User: The target is acyl-CoA thioesterase from a Gammaproteobacteria bacterium.

Target sequence: MGDNDQRLLRSDVGEPTVRMMAMPKDANWLGDIFGGWLMSHADIAGAVLAYRRARGKVVTVGVKEFDFSSPVYIGDVVTFFTRITRTGRTSLTVHVRVFAERPGALPGDYIEVASGSFVYVHVDDFGKSVQLPEL

Starting minibinder sequence: QRLEIEISKKGISAERLKKNIKKMMKLLGEDHKELKKEAEKVLETDNIVKLFKMMGELEKELGPKVIVRYVS

Model: The complexes are computed models, and the binding outcomes are predictions drawn from them rather than measurements.

User: Do the replacements I12V and V49I make this a weaker binder of the target?

Model: Not weaker; it is predicted to be stronger, and this design becomes the reference. On the binder's third helix, V49 rests against target M39, D43 and F118. Isoleucine keeps those partners and also reaches target S40 and V63, while binder I48 shifts from V63 to M39. In a binder loop, the shortened residue 12 trades target F66 for M39. The extra carbon at 49 may fill the site better, though either replacement could supply the gain.

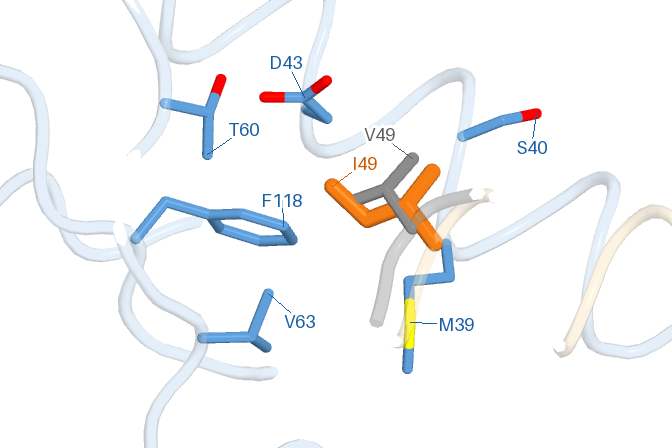
Binder V49I, with the old side chain gray and the new one orange, among target M39, S40, D43, V63 and F118 in blue. The close-ups each come from a single predicted structure, whose polar contacts are dashed; some don't hold up in repeat predictions, and the text doesn't count them.

User: Do S13T and G56D render the binder less effective?

Model: No, more effective in the prediction, so both are carried forward. Binder G56 only grazes target F34, whereas aspartate sits against F34 and G36 and hydrogen bonds to the backbone of G36 and W37. A carboxylate suits exposed backbone NH groups near the start of a helix, which may outweigh losses elsewhere, including binder Y70's hydrogen bond to target G35. Binder residue 13 has no lasting contact in either form, so G56D is the likelier cause, although it is not tested alone.

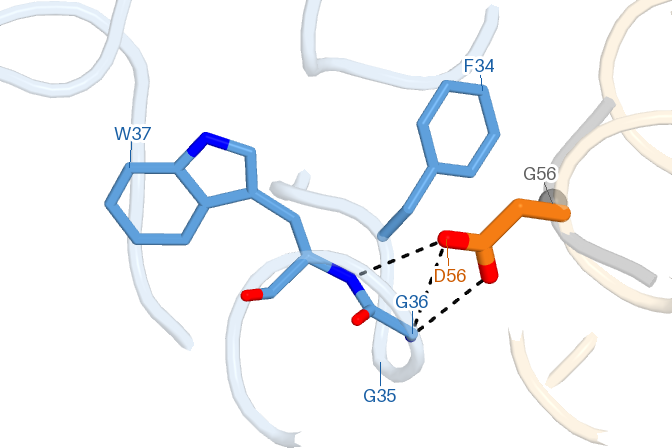
Binder G56D beside target F34, G35, G36 and W37.

User: Does the design with D56N and E59R bind more tightly or more loosely than the reference?

Model: Far more loosely, by prediction, so the reference stands. There, binder D56 bonds to the target backbone, and binder E59 hydrogen bonds to target N28 while leaning on F34. The new design cannot be placed reliably on the target, so its contacts are unknown. Removing both carboxylates and adding a long, positive side chain plausibly disrupts this polar patch.

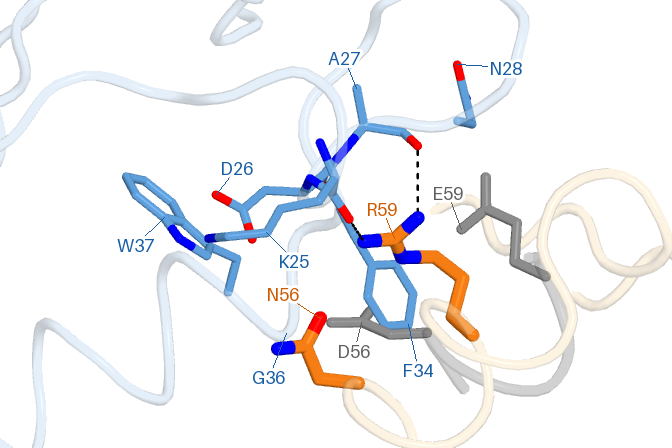
Binder D56N and E59R with target K25, N28, F34, G36 and W37.

User: True or false: a design with Q1S, I48V and S72D would outperform the reference.

Model: True, it is predicted to outperform it, and it becomes the new reference. Binder residue 48 moves from target V63 to M39, and residue 1 still has no stable contact. Binder S72 has a backbone hydrogen bond with target F68 that D72 gives up. Instead, the backbones of binder K9 and G11 pair with those of target F68 and F66, and G11 also bonds to D67. This strand-like pairing may explain the gain, but no single replacement can be credited.

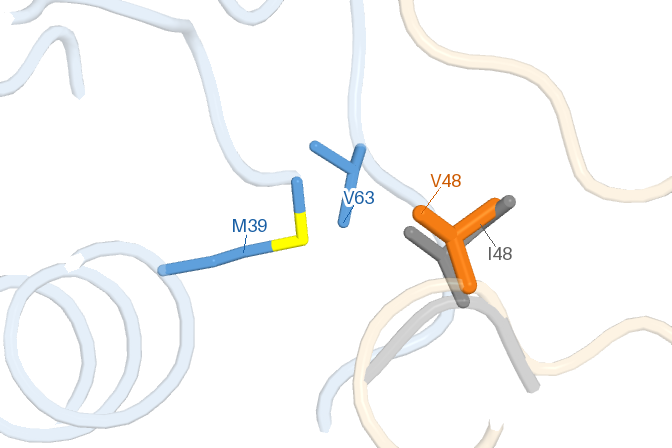
Binder I48V near target M39 and V63.

User: True or false: relative to the reference, K9Y, I49Y and E59W would favor binding.

Model: False; they are predicted to disfavor it strongly, and none is kept. Large aromatics displace binder K9 beside target F68, binder I49 against target M39 and F118, and binder E59 at target N28. No dependable complex emerges. Crowding or the loss of polar interactions could each be responsible.

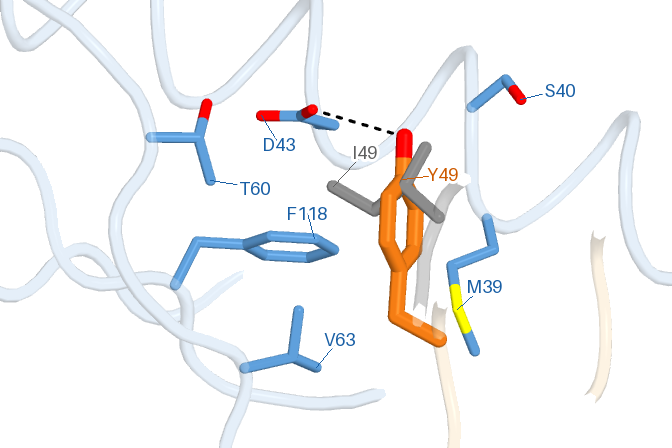
Binder I49Y among target M39, S40, D43, T60, V63 and F118.

User: Would K9E and P64G hurt how this binder sticks to the target?

Model: Yes, they are predicted to hurt badly. Binder E9 puts a negative charge near target D67, and the loop's backbone bonds to target F66 and F68 disappear. Binder G64 also loses the contact proline makes with target W29. Charge repulsion and a more flexible turn are both reasonable explanations.

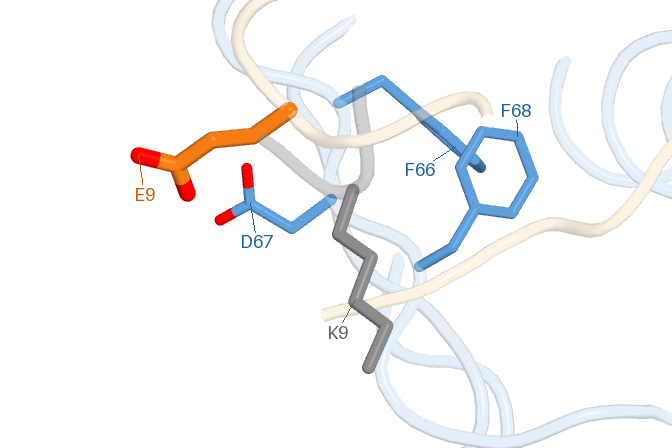
Binder K9E beside target F66, D67 and F68.

User: Do K53F and E59F make it a weaker binder?

Model: Yes, a much weaker one in the prediction. In the reference, binder K53 lies against target S40 and binder E59 bonds to target N28. Phenylalanine's side chain cannot form that hydrogen bond, and it may be a poor match for both polar partners. The modeled placement is too uncertain to confirm this.

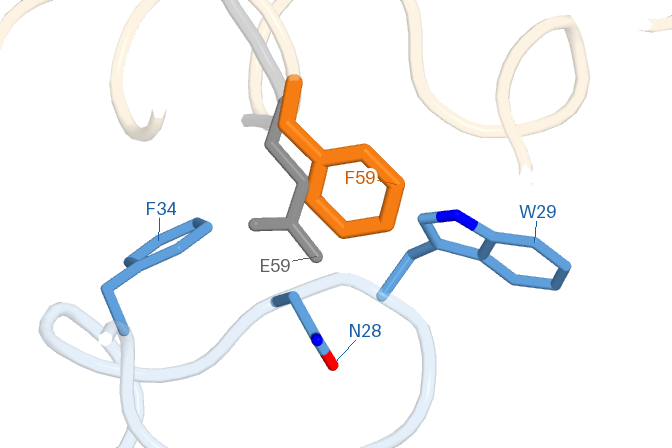
Binder E59F near target N28, W29 and F34.

User: Do V12P, E59Q and Y70W render the binder less effective?

Model: Yes, it is expected to be far less effective. Binder P12 keeps target F68 but loses M39. Binder Q59 keeps target F34 but loses N28, even though glutamine can form hydrogen bonds. Binder W70 touches target G35 and F68 without tyrosine's bond to the G35 backbone. With several sites disturbed, the blame cannot be divided.

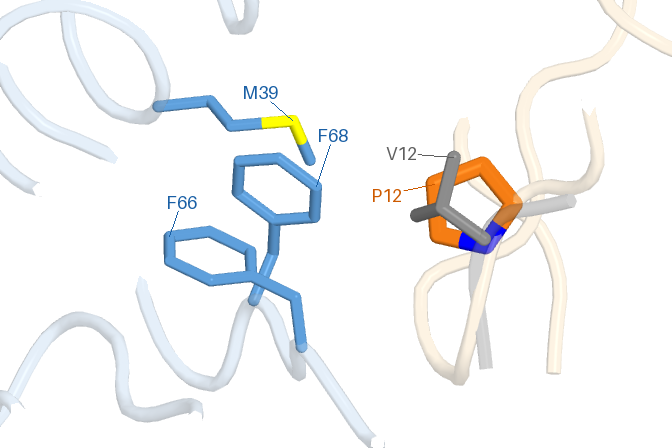
Binder V12P with target M39, F66 and F68.

User: With V48R and Y70R, is binding tighter or looser than in the reference?

Model: Looser, according to the prediction. Binder R48 leaves target M39 and hydrogen bonds to the backbone of V63. Binder R70 stays against target F68 but loses the bond to G35. The binder loop also gives up the G11 bond to target F66 and the V12 contact with target M39. The new hydrogen bond apparently does not repay these losses.

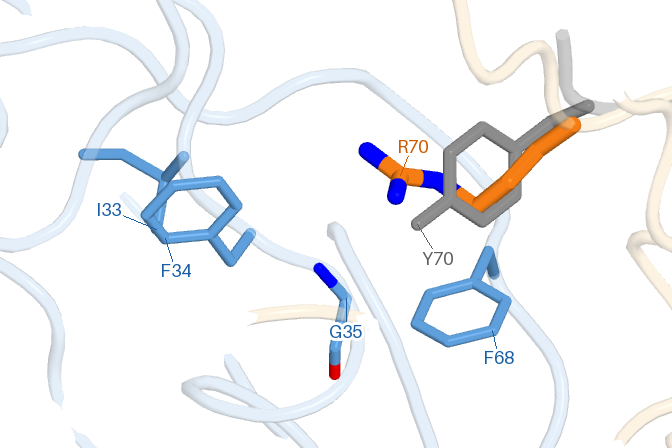
Binder Y70R near target I33, F34, G35 and F68.

User: True or false: the design with V12I and I67V would outperform the reference.

Model: False, the two are predicted to tie, so the reference stays. Binder I12 touches target M39 and F68 just as valine does, and binder residue 67 only brushes target W29 either way. Binder G11 loses its bonds to target F66 and D67 at no evident net cost, which suggests they are dispensable.

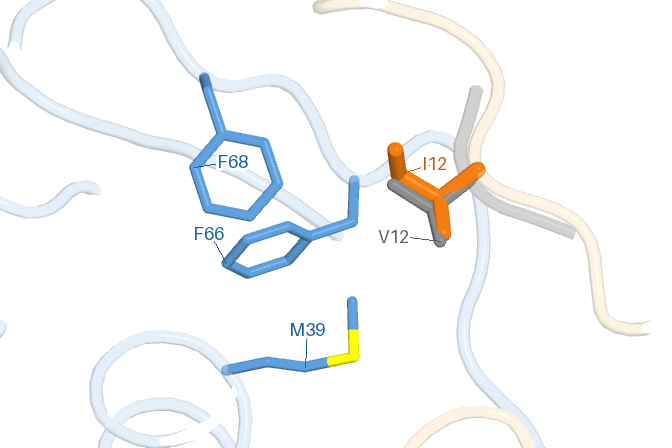
Binder V12I with target M39, F66 and F68.

User: True or false: P64E and Y70K would favor binding relative to the reference.

Model: False; predicted binding is essentially unaffected, and neither is adopted. Binder E64 still rests on target W29, and binder K70 on target F68, though the bond to target G35 is gone. The carbon stretches of these charged side chains may stand in for the rings. Neither the proline nor the tyrosine's hydroxyl looks essential.

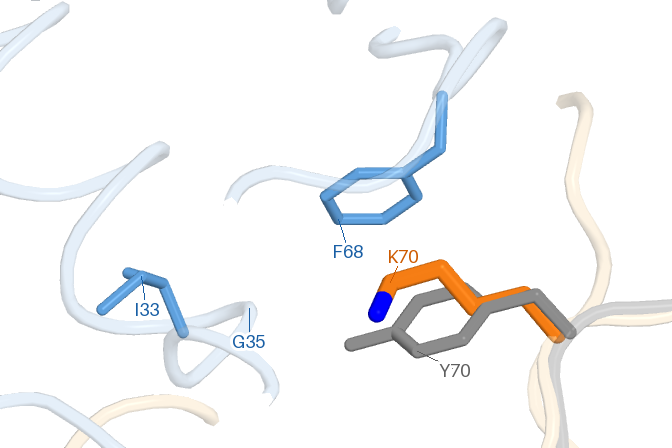
Binder Y70K near target I33, G35 and F68.

User: Would K9M and K10L hurt binding?

Model: Yes, the predicted harm is large. Binder M9 touches target D67 and F68 but loses the backbone pairing with F68, and L10 loses lysine's contact with D67. Binder G11 drops its hydrogen bonds, and V12 leaves target M39. Methionine has the same backbone as lysine, so the effect is presumably indirect: positive charges near the acidic target D67 may help position the loop.

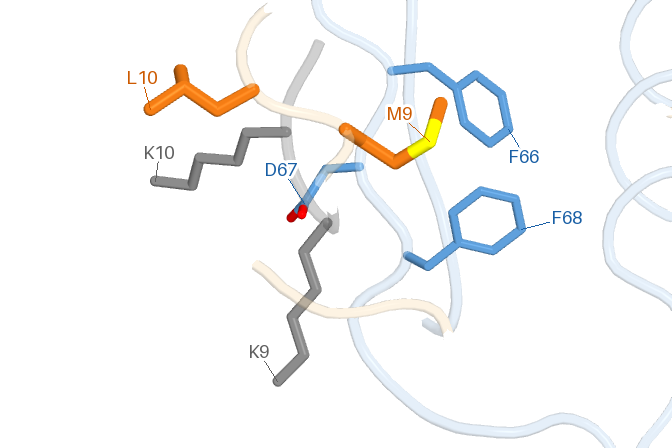
Binder K9M and K10L beside target F66, D67 and F68, with the old binder laid onto the new pose.

User: Do R2Q and V12Y make this a weaker binder?

Model: Not weaker, just about equivalent in the prediction, so the reference is unchanged. Binder Q2 only skims target W29, where arginine makes fuller contact. Binder Y12 keeps target M39 and F68 and adds contact with F66 and a hydrogen bond to its backbone, while binder G11 loses its bonds. Gains and losses may cancel, and position 12 appears to have room for a ring.

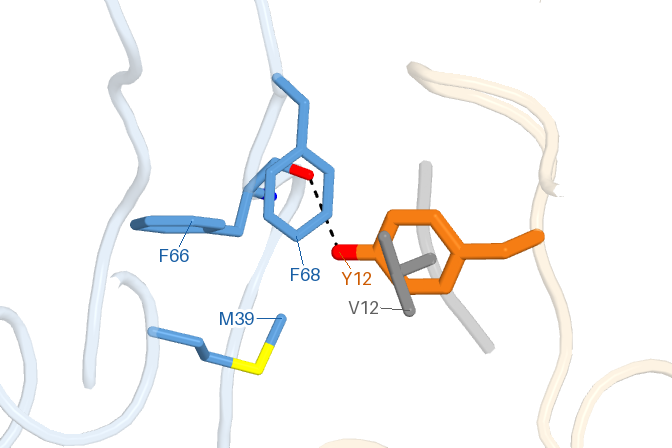
Binder V12Y with target M39, F66 and F68.

User: Do D56Q and K60V render the binder less effective?

Model: Yes, less effective as modeled. Binder Q56 retains the bond to the backbone of target W37 but not G36. Binder V60 still touches target F34 but cannot reproduce lysine's bond to the backbone of target K25. The short aspartate and long lysine probably each suit the distance to their partners, though their contributions are not separated.

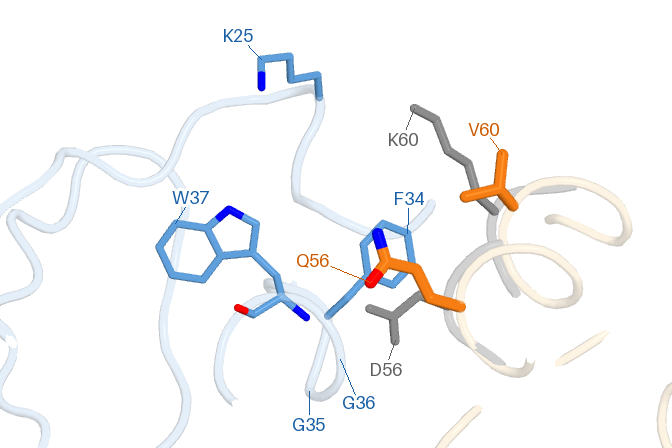
Binder D56Q and K60V with target K25, F34, G36 and W37.

User: Does the design with K9W and P64M bind more tightly or more loosely than the reference?

Model: Much more loosely, the prediction says. In the reference, binder K9 pairs with target F68 and binder P64 rests on target W29; this design has no trustworthy placement to compare. Since position 64 accepts glutamate in another design, suspicion falls more on K9W, without proof.

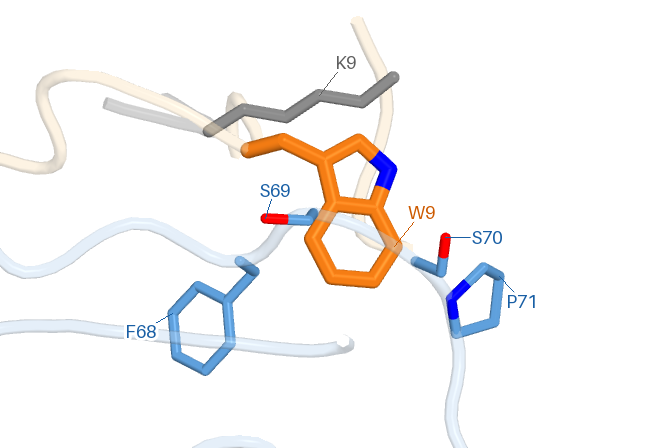
Binder K9W near target F68, S69, S70 and P71.

User: True or false: a design with K9S and K10P would outperform the reference.

Model: False, it is expected to underperform by a wide margin. Binder S9 touches target D67 instead of pairing with F68, and P10 hardly reaches D67. Binder G11 loses its bond to target F66, and binder V12 and V48 both lose target M39. The lysine charges are again absent, and proline may further restrict the loop's shape.

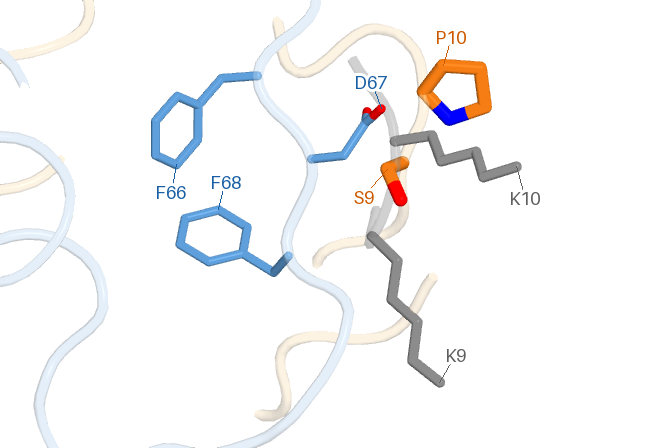
Binder K9S and K10P beside target F66, D67 and F68.

User: True or false: relative to the reference, K9D and P64V would favor binding.

Model: False; they are predicted to disfavor it heavily. The binder finds no convincing position, so the fate of its K9 bond to target F68 and its P64 contact with target W29 is unclear. Repulsion between binder D9 and target D67 is plausible, but designs with neutral residues at 9 also fare badly, so losing lysine may matter more.

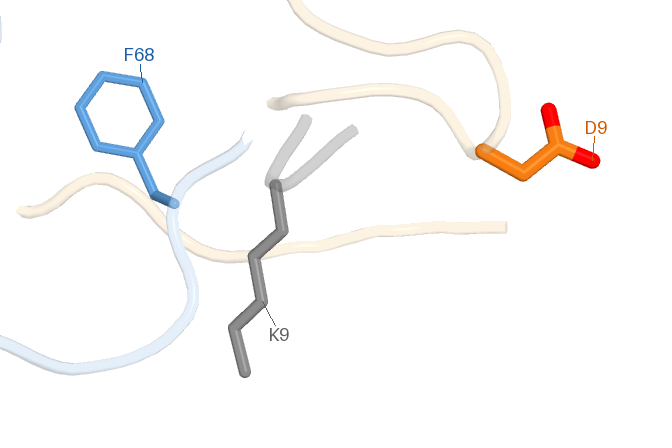
Binder K9D near target F68, with the variant laid onto the earlier design's pose.

User: Which design is best overall?

Model: It is the one carrying Q1S, I12V, S13T, I48V, V49I, G56D and S72D. It is predicted to bind far better than the start, and its interface is modeled with confidence.

Final sequence: SRLEIEISKKGVTAERLKKNIKKMMKLLGEDHKELKKEAEKVLETDNVIKLFKMMDELEKELGPKVIVRYVD

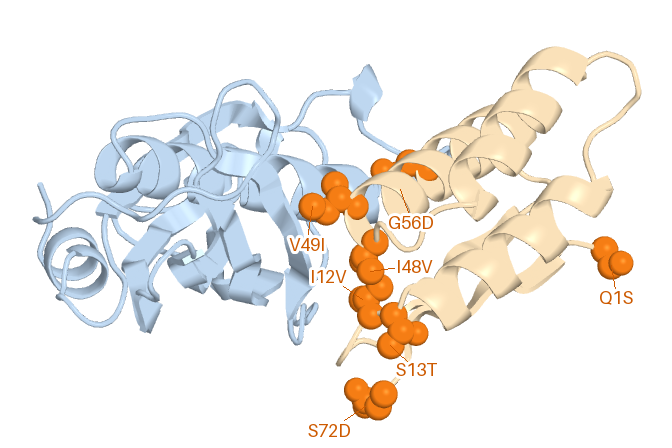
The whole final complex, with the target pale blue, the binder pale orange and the side chains that differ from the start as orange spheres.

User: What does this target want from a binder?

Model: The predictions favor a helix that combines hydrophobic packing with well-placed polar groups. Binder V48, I49 and F52 gather around target M39, with I49 extending to V63 and F118. Further along, they favor a short carboxylate at binder 56 for the backbone of target G36 and W37, glutamate at 59 for target N28, and lysine at 60 for the backbone of target K25.

Beside the helix, they favor a binder loop with lysines at 9 and 10 running along target F66 to F68, and a hydrophobic or aromatic residue at 12. The backbone at binder G63 and V66 hydrogen bonds to target W29, while binder positions 64 and 70 appear tolerant of some side chains that preserve their packing.

The predictions argue against replacing binder K9, K10, D56 or E59, and against adding aromatics along the helix's contact face. Every design changes several residues together, so these preferences for individual positions remain inferences.